The surface this binder covers is mostly helical, with nonpolar side chains flanked by charged and polar ones and a few loop residues at its edges. It belongs to a DUF982 domain-containing protein from Mesorhizobium.

Target sequence: MQDKRFDMPVSVALGRSGNTIYKVERVAQAADVLLNRWPAVTGKSHVAARRACLAVLDGIKEASVARAAFVKAAADADILREDDYGRG

Starting minibinder: SAAEAKALVTLFLLTQSSIAELAEELKDRLTDPDLLKSIREVHEKAAEYKKLIAEGGEAFYESMSKAEIEEAKAILEKAKAAHKKLIELEKQ

In silico complex, binder last:
Amino acid sequence: MQDKRFDMPVSVALGRSGNTIYKVERVAQAADVLLNRWPAVTGKSHVAARRACLAVLDGIKEASVARAAFVKAAADADILREDDYGRG
Amino acid sequence: SAAEAKALVTLFLLTQSSIAELAEELKDRLTDPDLLKSIREVHEKAAEYKKLIAEGGEAFYESMSKAEIEEAKAILEKAKAAHKKLIELEKQ
């Protein structure tokens, strides 16, 4: 099993008051955040993100699929931060 | 290595979370005793890992022996097999 890298990192605000910024660069890291660090499990987007990460780690899908699902889950949880690192 | 251990356990926990969701959705149709036993074993191991992660964080992965890593690989394969059977049942 090969851990896959995102083409661009995703920054999420975690911790008790949302003050810890995690820069997520890999699919396995995104999965760890979803499973073990998420503030509260909410809705279908969290499920979809976990399923996408699983599919990528199984070699069935590209890392970009997991990234898109993770971004949507983070946005839905209102923890998505730093829209991009180089929009230019 | 600790990075390999983390990847293995994370993949297992992902698989178990999907199993839990599918098993709940399919519960009235989930009658195969061998599959039910596998799911129970997967859930029990997942609970064990989650407790160890909550207690030790990254140190848990660093402490995993070669035998424990092989055990993680074995339970991961059991989880993958159970997951596949649940997906097949869902499509019926």

All structures and outcomes here come from computed predictions, and none is a laboratory measurement.

At the start, the binder's first helix makes most of the contacts. Its Leu14 sits among the target's Ala31, Leu35, Arg50, Cys53 and Leu54, while its Lys6 and Glu21 form salt bridges to the target's Asp32 and Arg50. Each trial makes one replacement in the current lead, the best binder so far, and is compared with it.

Problem: What does T10N do in the binder's first helix?

Solution: Predicted affinity is much higher. Thr10 rests against the target's Ala31, whereas Asn10 hydrogen-bonds to Asp32 and Asn36 and touches Leu35. An amide can both donate and accept hydrogen bonds, which probably suits these polar neighbours. This becomes the current lead.

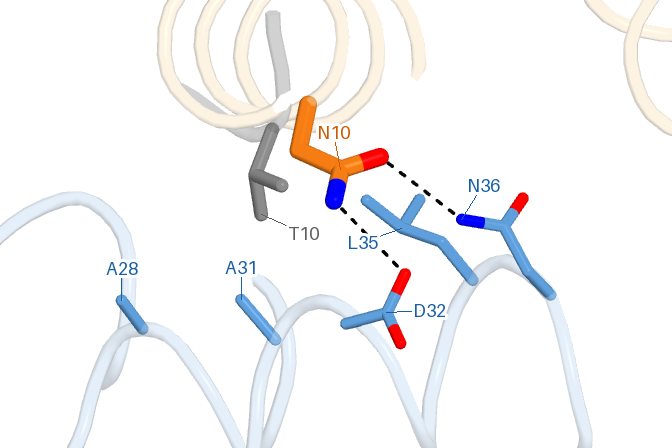
T10N near the target's Ala31, Asp32, Leu35 and Asn36, with the old side chain gray, the new one orange and target residues blue. Dashes in these pictures mark polar contacts in a single prediction; the discussion ignores those that don't recur across predictions.

Problem: How does L11R, one position along, fare?

Solution: Predicted affinity is about the same. Leu11 lies against the target's Met1 and Leu57. Arginine keeps Leu57 and trades Met1 for a salt bridge to Asp58, so gain and loss may cancel. Leu11 stays.

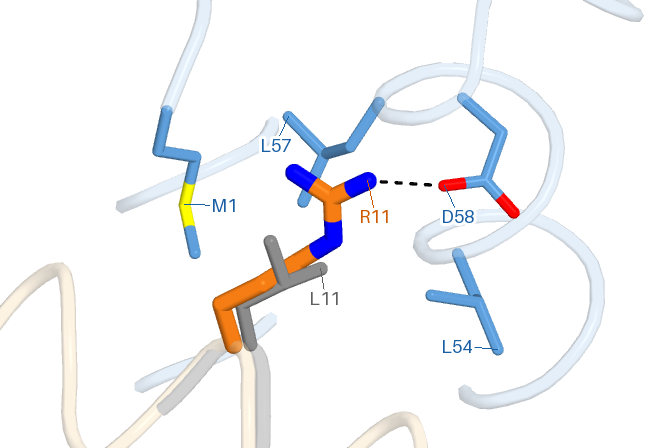
L11R beside the target's Met1, Leu57 and Asp58.

Problem: What follows from L14M, also in the first helix?

Solution: Predicted affinity is much lower. Leucine fills the space between the target's Ala31, Leu35, Arg50, Cys53 and Leu54. With methionine, no reliable binding arrangement emerges, so contacts cannot explain the drop. Being nonpolar is apparently not enough here.

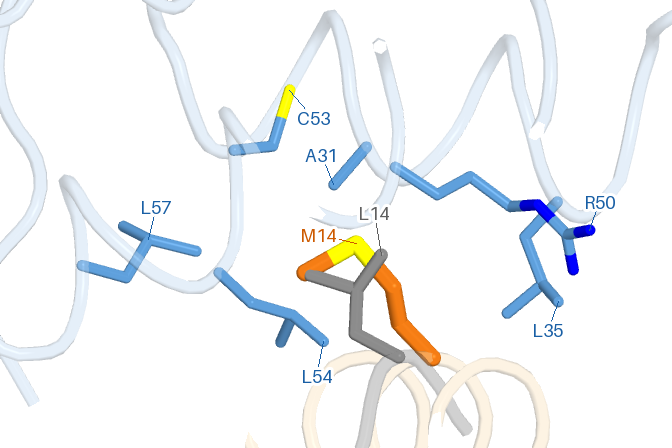
L14M among the target's Ala31, Leu35, Arg50, Cys53 and Leu54.

Problem: What happens with L11Y?

Solution: This replacement gives higher predicted affinity. Tyrosine keeps leucine's contacts with the target's Met1 and Leu57, adds Leu54 and Asp58, and hydrogen-bonds to Asp58. Unlike arginine, it reaches the acid without giving up Met1, which may be its advantage.

Elsewhere, the binder's Glu21 gains a salt bridge to the target's Arg51. The binder's Asn10 now rests against the target's Asp32 without a hydrogen bond, but keeps its bond to Asn36. Tyr11 joins Asn10 in the current lead.

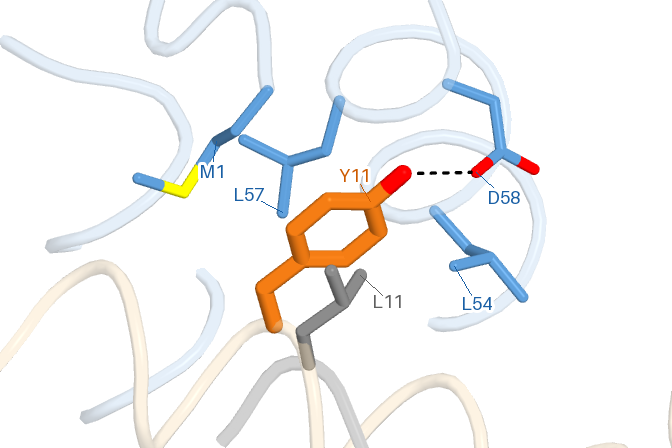
L11Y with the target's Met1, Leu54, Leu57 and Asp58.

Problem: How does N10L compare?

Solution: Predicted affinity is lower. Leucine, similar in size to asparagine, touches the target's Ala28 and Asp32 but cannot hydrogen-bond to Asn36. Losing that bond is a likely cause, and Asn10 stays.

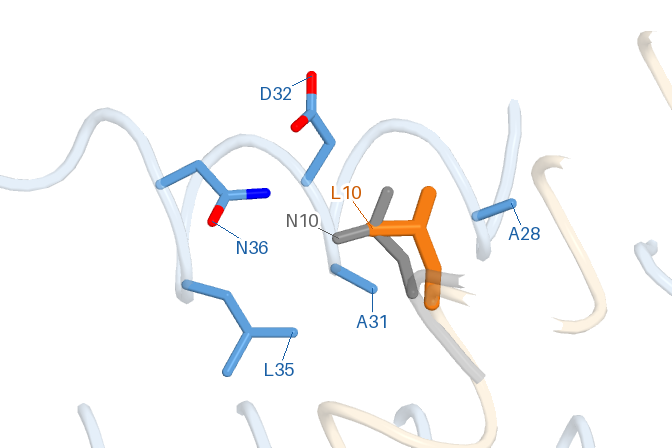
N10L near the target's Ala28, Asp32 and Asn36.

Problem: What is the effect of L14Y?

Solution: The result is much lower predicted affinity. Tyrosine still meets the target's Ala31 and Leu35, but exchanges Arg50, Cys53 and Leu54 for Asp32 and Leu57. The binder shifts, and its Lys6 and Ala7 lose target contacts. The ring seems to fit poorly in leucine's place.

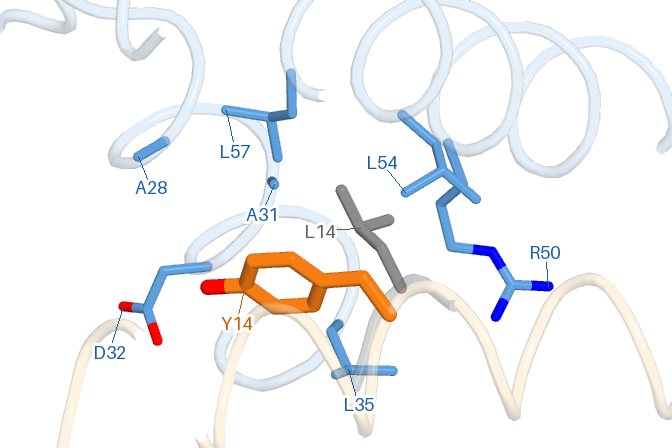
L14Y among the target's Ala31, Asp32, Leu35, Leu54 and Leu57.

Problem: What does Y61R do in the third helix?

Solution: It lowers predicted affinity. Tyr61 only grazes the target's Asp32 and Asn36, while arginine forms a salt bridge to Asp32 and the binder's Asn10 regains its hydrogen bond there. These gains do not explain the decline. Tyr61 stays.

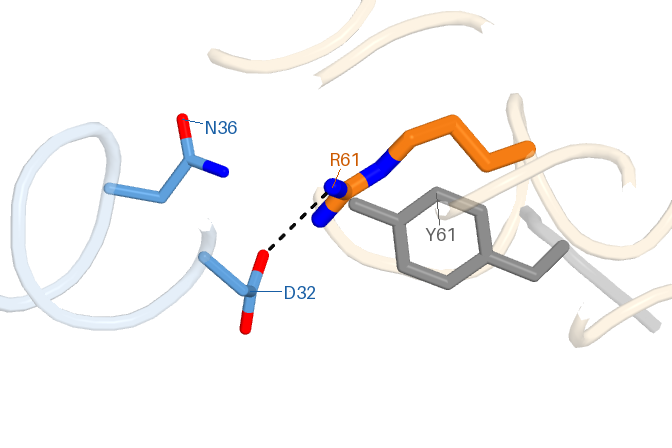
Y61R next to the target's Asp32 and Asn36.

Problem: How does the binder respond to L14Q?

Solution: Predicted affinity is far lower. Glutamine touches the target's Ala31 and Leu35 and hydrogen-bonds to the Ala31 backbone, but loses Arg50, Cys53 and Leu54. The binder's Asn10 also loses its bond to the target's Asn36. Together with methionine and tyrosine, this suggests that the site favors leucine's particular branched, nonpolar shape.

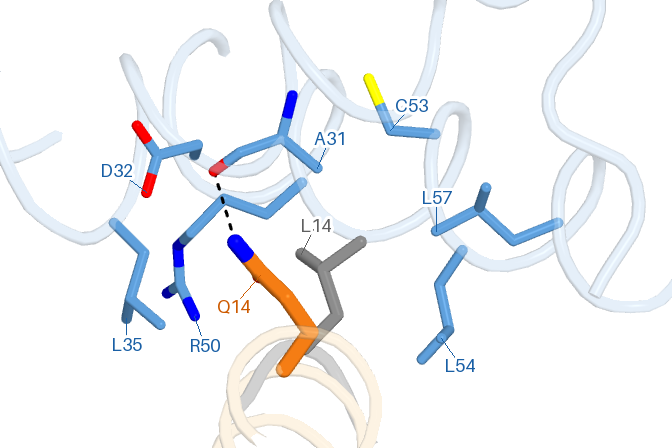
L14Q among the target's Ala31, Leu35, Arg50, Cys53 and Leu54.

Problem: What comes of N10R?

Solution: Much lower predicted affinity follows. Arginine makes a salt bridge to the target's Asp32, but the hydrogen bond to Asn36 disappears, and the binder's Lys6 and Ala7 lose contacts. Pairing charges apparently cannot make up for asparagine's fit.

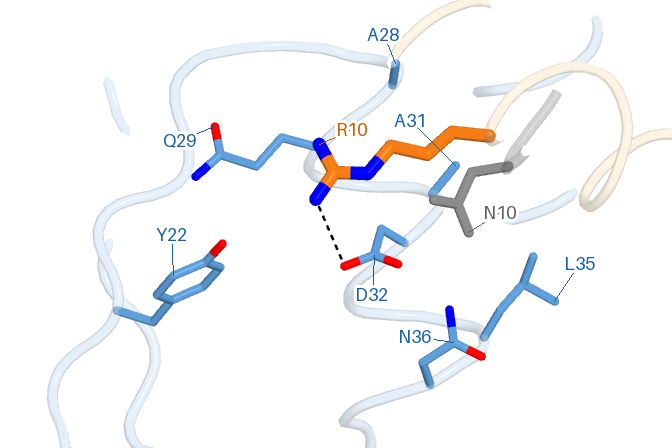
N10R near the target's Asp32, Leu35 and Asn36.

Problem: What does E48A do in the second helix?

Solution: Predicted affinity is essentially unchanged. Neither glutamate nor alanine makes lasting contact with the target, which probably explains the indifference. Glu48 stays.

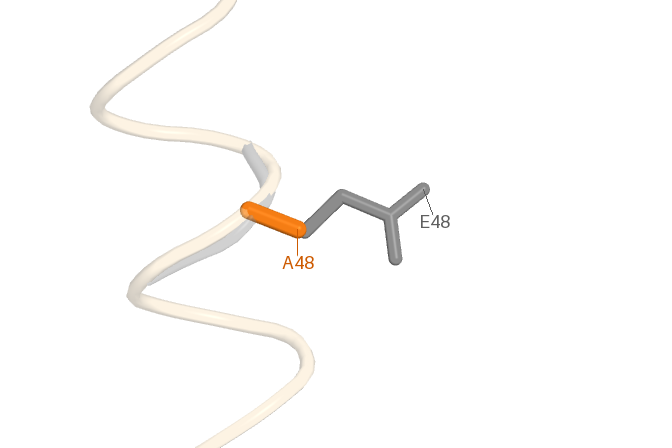
E48A, with no target residue close enough to be drawn.

Problem: How does H83I, in the fourth helix, fare?

Solution: Predicted affinity comes out lower. His83 just brushes the target's Leu54, and isoleucine has no consistent target contact. So small a difference does not clearly explain the outcome. His83 is kept.

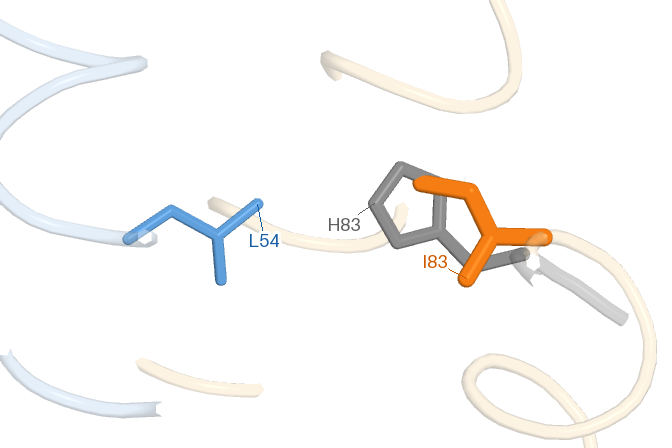
H83I near the target's Leu54.

Problem: What is the effect of E25Q in the first helix?

Solution: There is no clear change in predicted affinity. Neither side chain holds a contact with the target, so removing the charge seems to matter little. Glu25 remains.

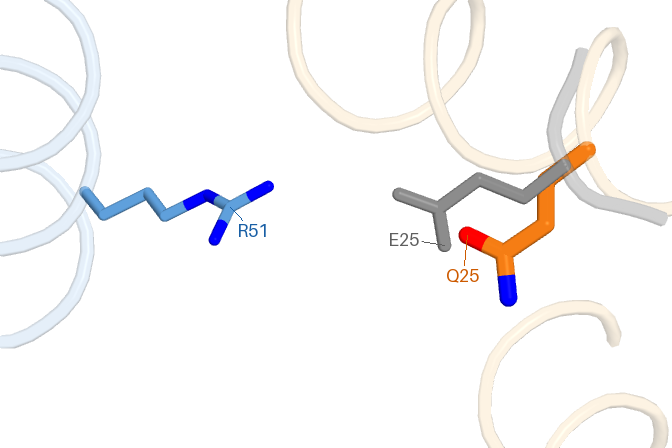
E25Q near the target's Arg51.

Problem: What happens with N10G?

Solution: Predicted affinity ends up much lower. Glycine has no side chain to meet the target's Asp32 or bond to Asn36, and only skims Leu35. It also tends to destabilize helices, which may add to the cost.

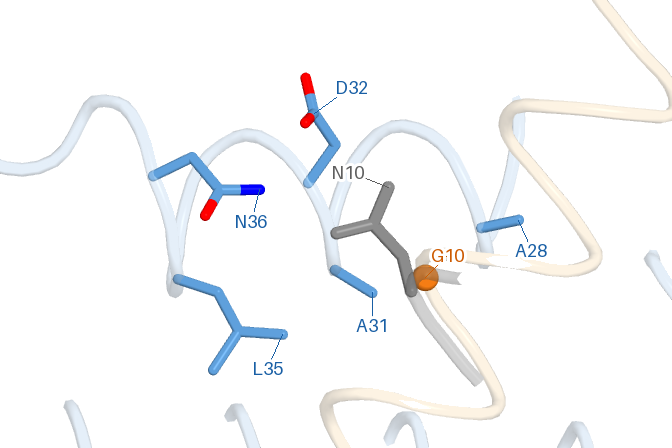
N10G beside the target's Asp32, Leu35 and Asn36.

Problem: What does L13R do in the same helix?

Solution: The variant has lower predicted affinity. Leu13 makes only light contact with the target's Leu35 and Asn36, whereas arginine lies against Leu35 and hydrogen-bonds to Asn36. The added contacts leave the decline unexplained, and Leu13 stays.

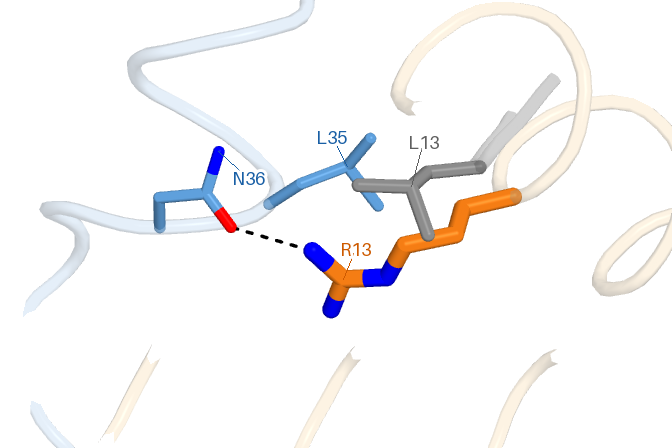
L13R with the target's Leu35 and Asn36.

Problem: How does N10H compare?

Solution: Predicted affinity is again far lower. Histidine touches the target's Asp32 but makes no hydrogen bond to Asn36, and the binder's Ile53 loses contact with that residue too. Threonine, leucine, arginine, glycine and histidine all lack asparagine's bond to Asn36, which suggests that it matters.

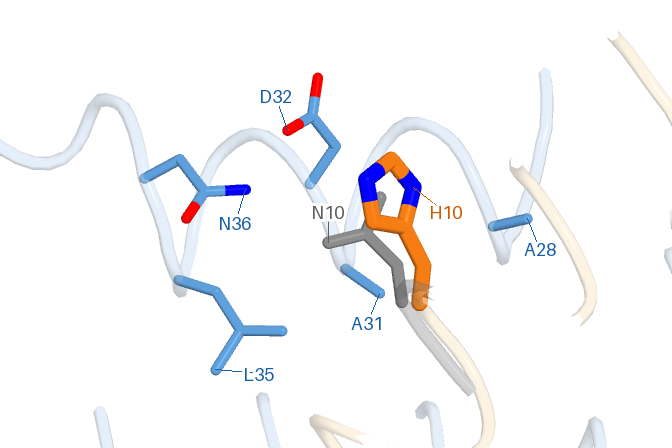
N10H near the target's Asp32 and Asn36.

Problem: What follows from A3E, at the start of the first helix?

Solution: Predicted affinity holds about level. Alanine makes no persistent target contact, and glutamate only grazes the target's Arg26 without forming a salt bridge. Ala3 stays.

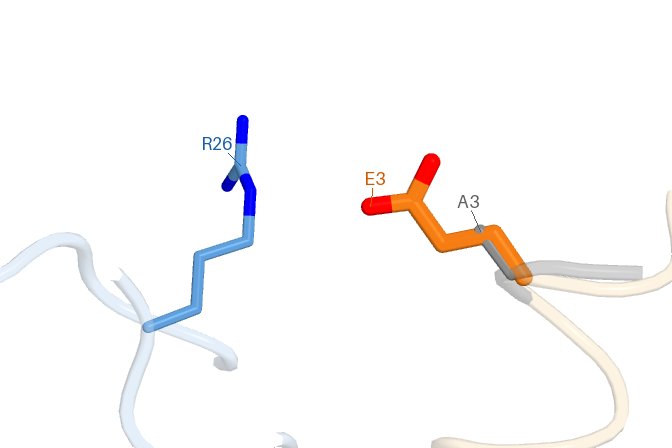
A3E near the target's Arg26.

Problem: What does A7F do, one helical turn further along?

Solution: Predicted affinity is higher. Ala7 touches only the target's Met1, while phenylalanine spans Met1, Gln2, Asp3, Ala28 and Leu57. The ring probably fills space that alanine leaves open. The binder's Asn10 and Tyr61 also gain contacts with the target's Ala31 and Asp32, respectively. Phe7 enters the current lead.

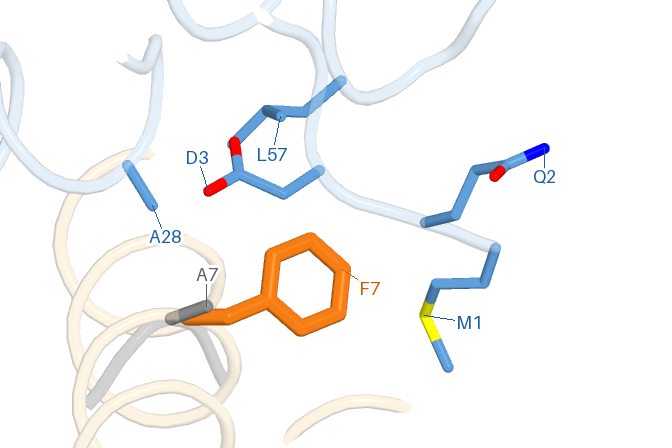
A7F against the target's Met1, Gln2, Asp3, Ala28 and Leu57.

Problem: How does K80R, in the fourth helix, fare?

Solution: Predicted affinity is much the same. In the current lead, Lys80 only brushes the target's Met1. Arginine sits more fully against it and keeps the positive charge, with no evident benefit. Lys80 stays.

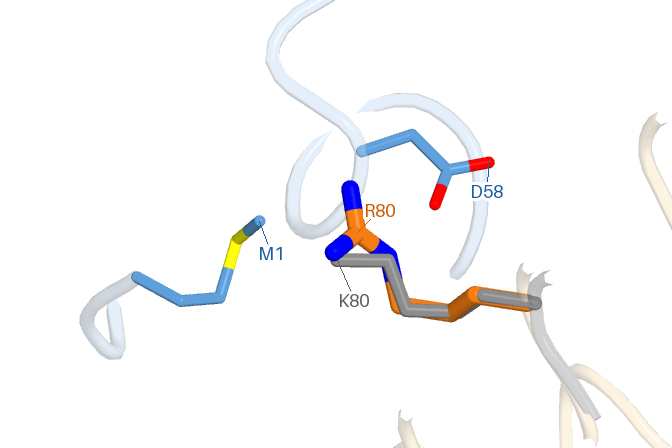
K80R near the target's Met1 and Asp58.

The best design overall carries A7F+T10N+L11Y. Its predicted affinity is much higher than that of the starting binder, and its interface is modelled with confidence.

Final minibinder: SAAEAKFLVNYFLLTQSSIAELAEELKDRLTDPDLLKSIREVHEKAAEYKKLIAEGGEAFYESMSKAEIEEAKAILEKAKAAHKKLIELEKQ

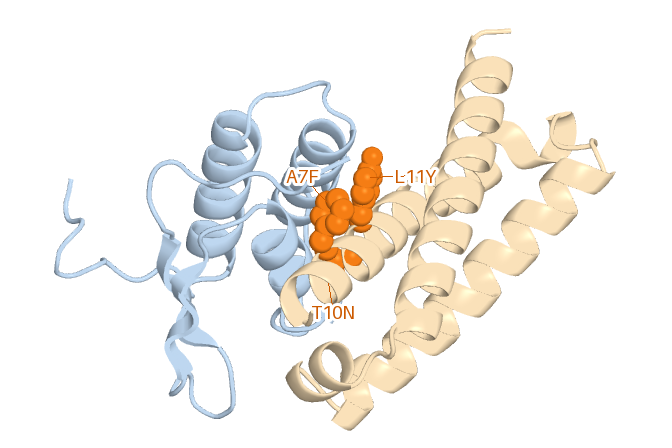
The final complex, with the target pale blue, the binder pale orange and the side chains that differ from the start as orange spheres.

For this target, the predictions favor an interface carried by binder positions 7, 10, 11 and 14. Position 7 favors a large aromatic side chain that reaches the target's first three residues, Ala28 and Leu57. Position 10 favors asparagine, hydrogen-bonded to the target's Asn36. Position 11 favors tyrosine, which covers the target's Met1, Leu54 and Leu57 while bonding to Asp58. Position 14 favors leucine, seated among the target's Ala31, Leu35, Arg50, Cys53 and Leu54. Around this core, the binder's Ser17, Glu21 and Glu58 make polar contacts with the target's Arg50, Arg51 and Arg37, though no trial tests them.

The predictions argue against replacing the binder's Asn10 or Leu14, and against isoleucine at 83. They also discourage adding arginine merely to make a salt bridge or hydrogen bond: it lowers predicted affinity at binder positions 10, 13 and 61 and brings no gain at 11. The replacements tried at the peripheral positions 3, 25, 48 and 80 make little difference.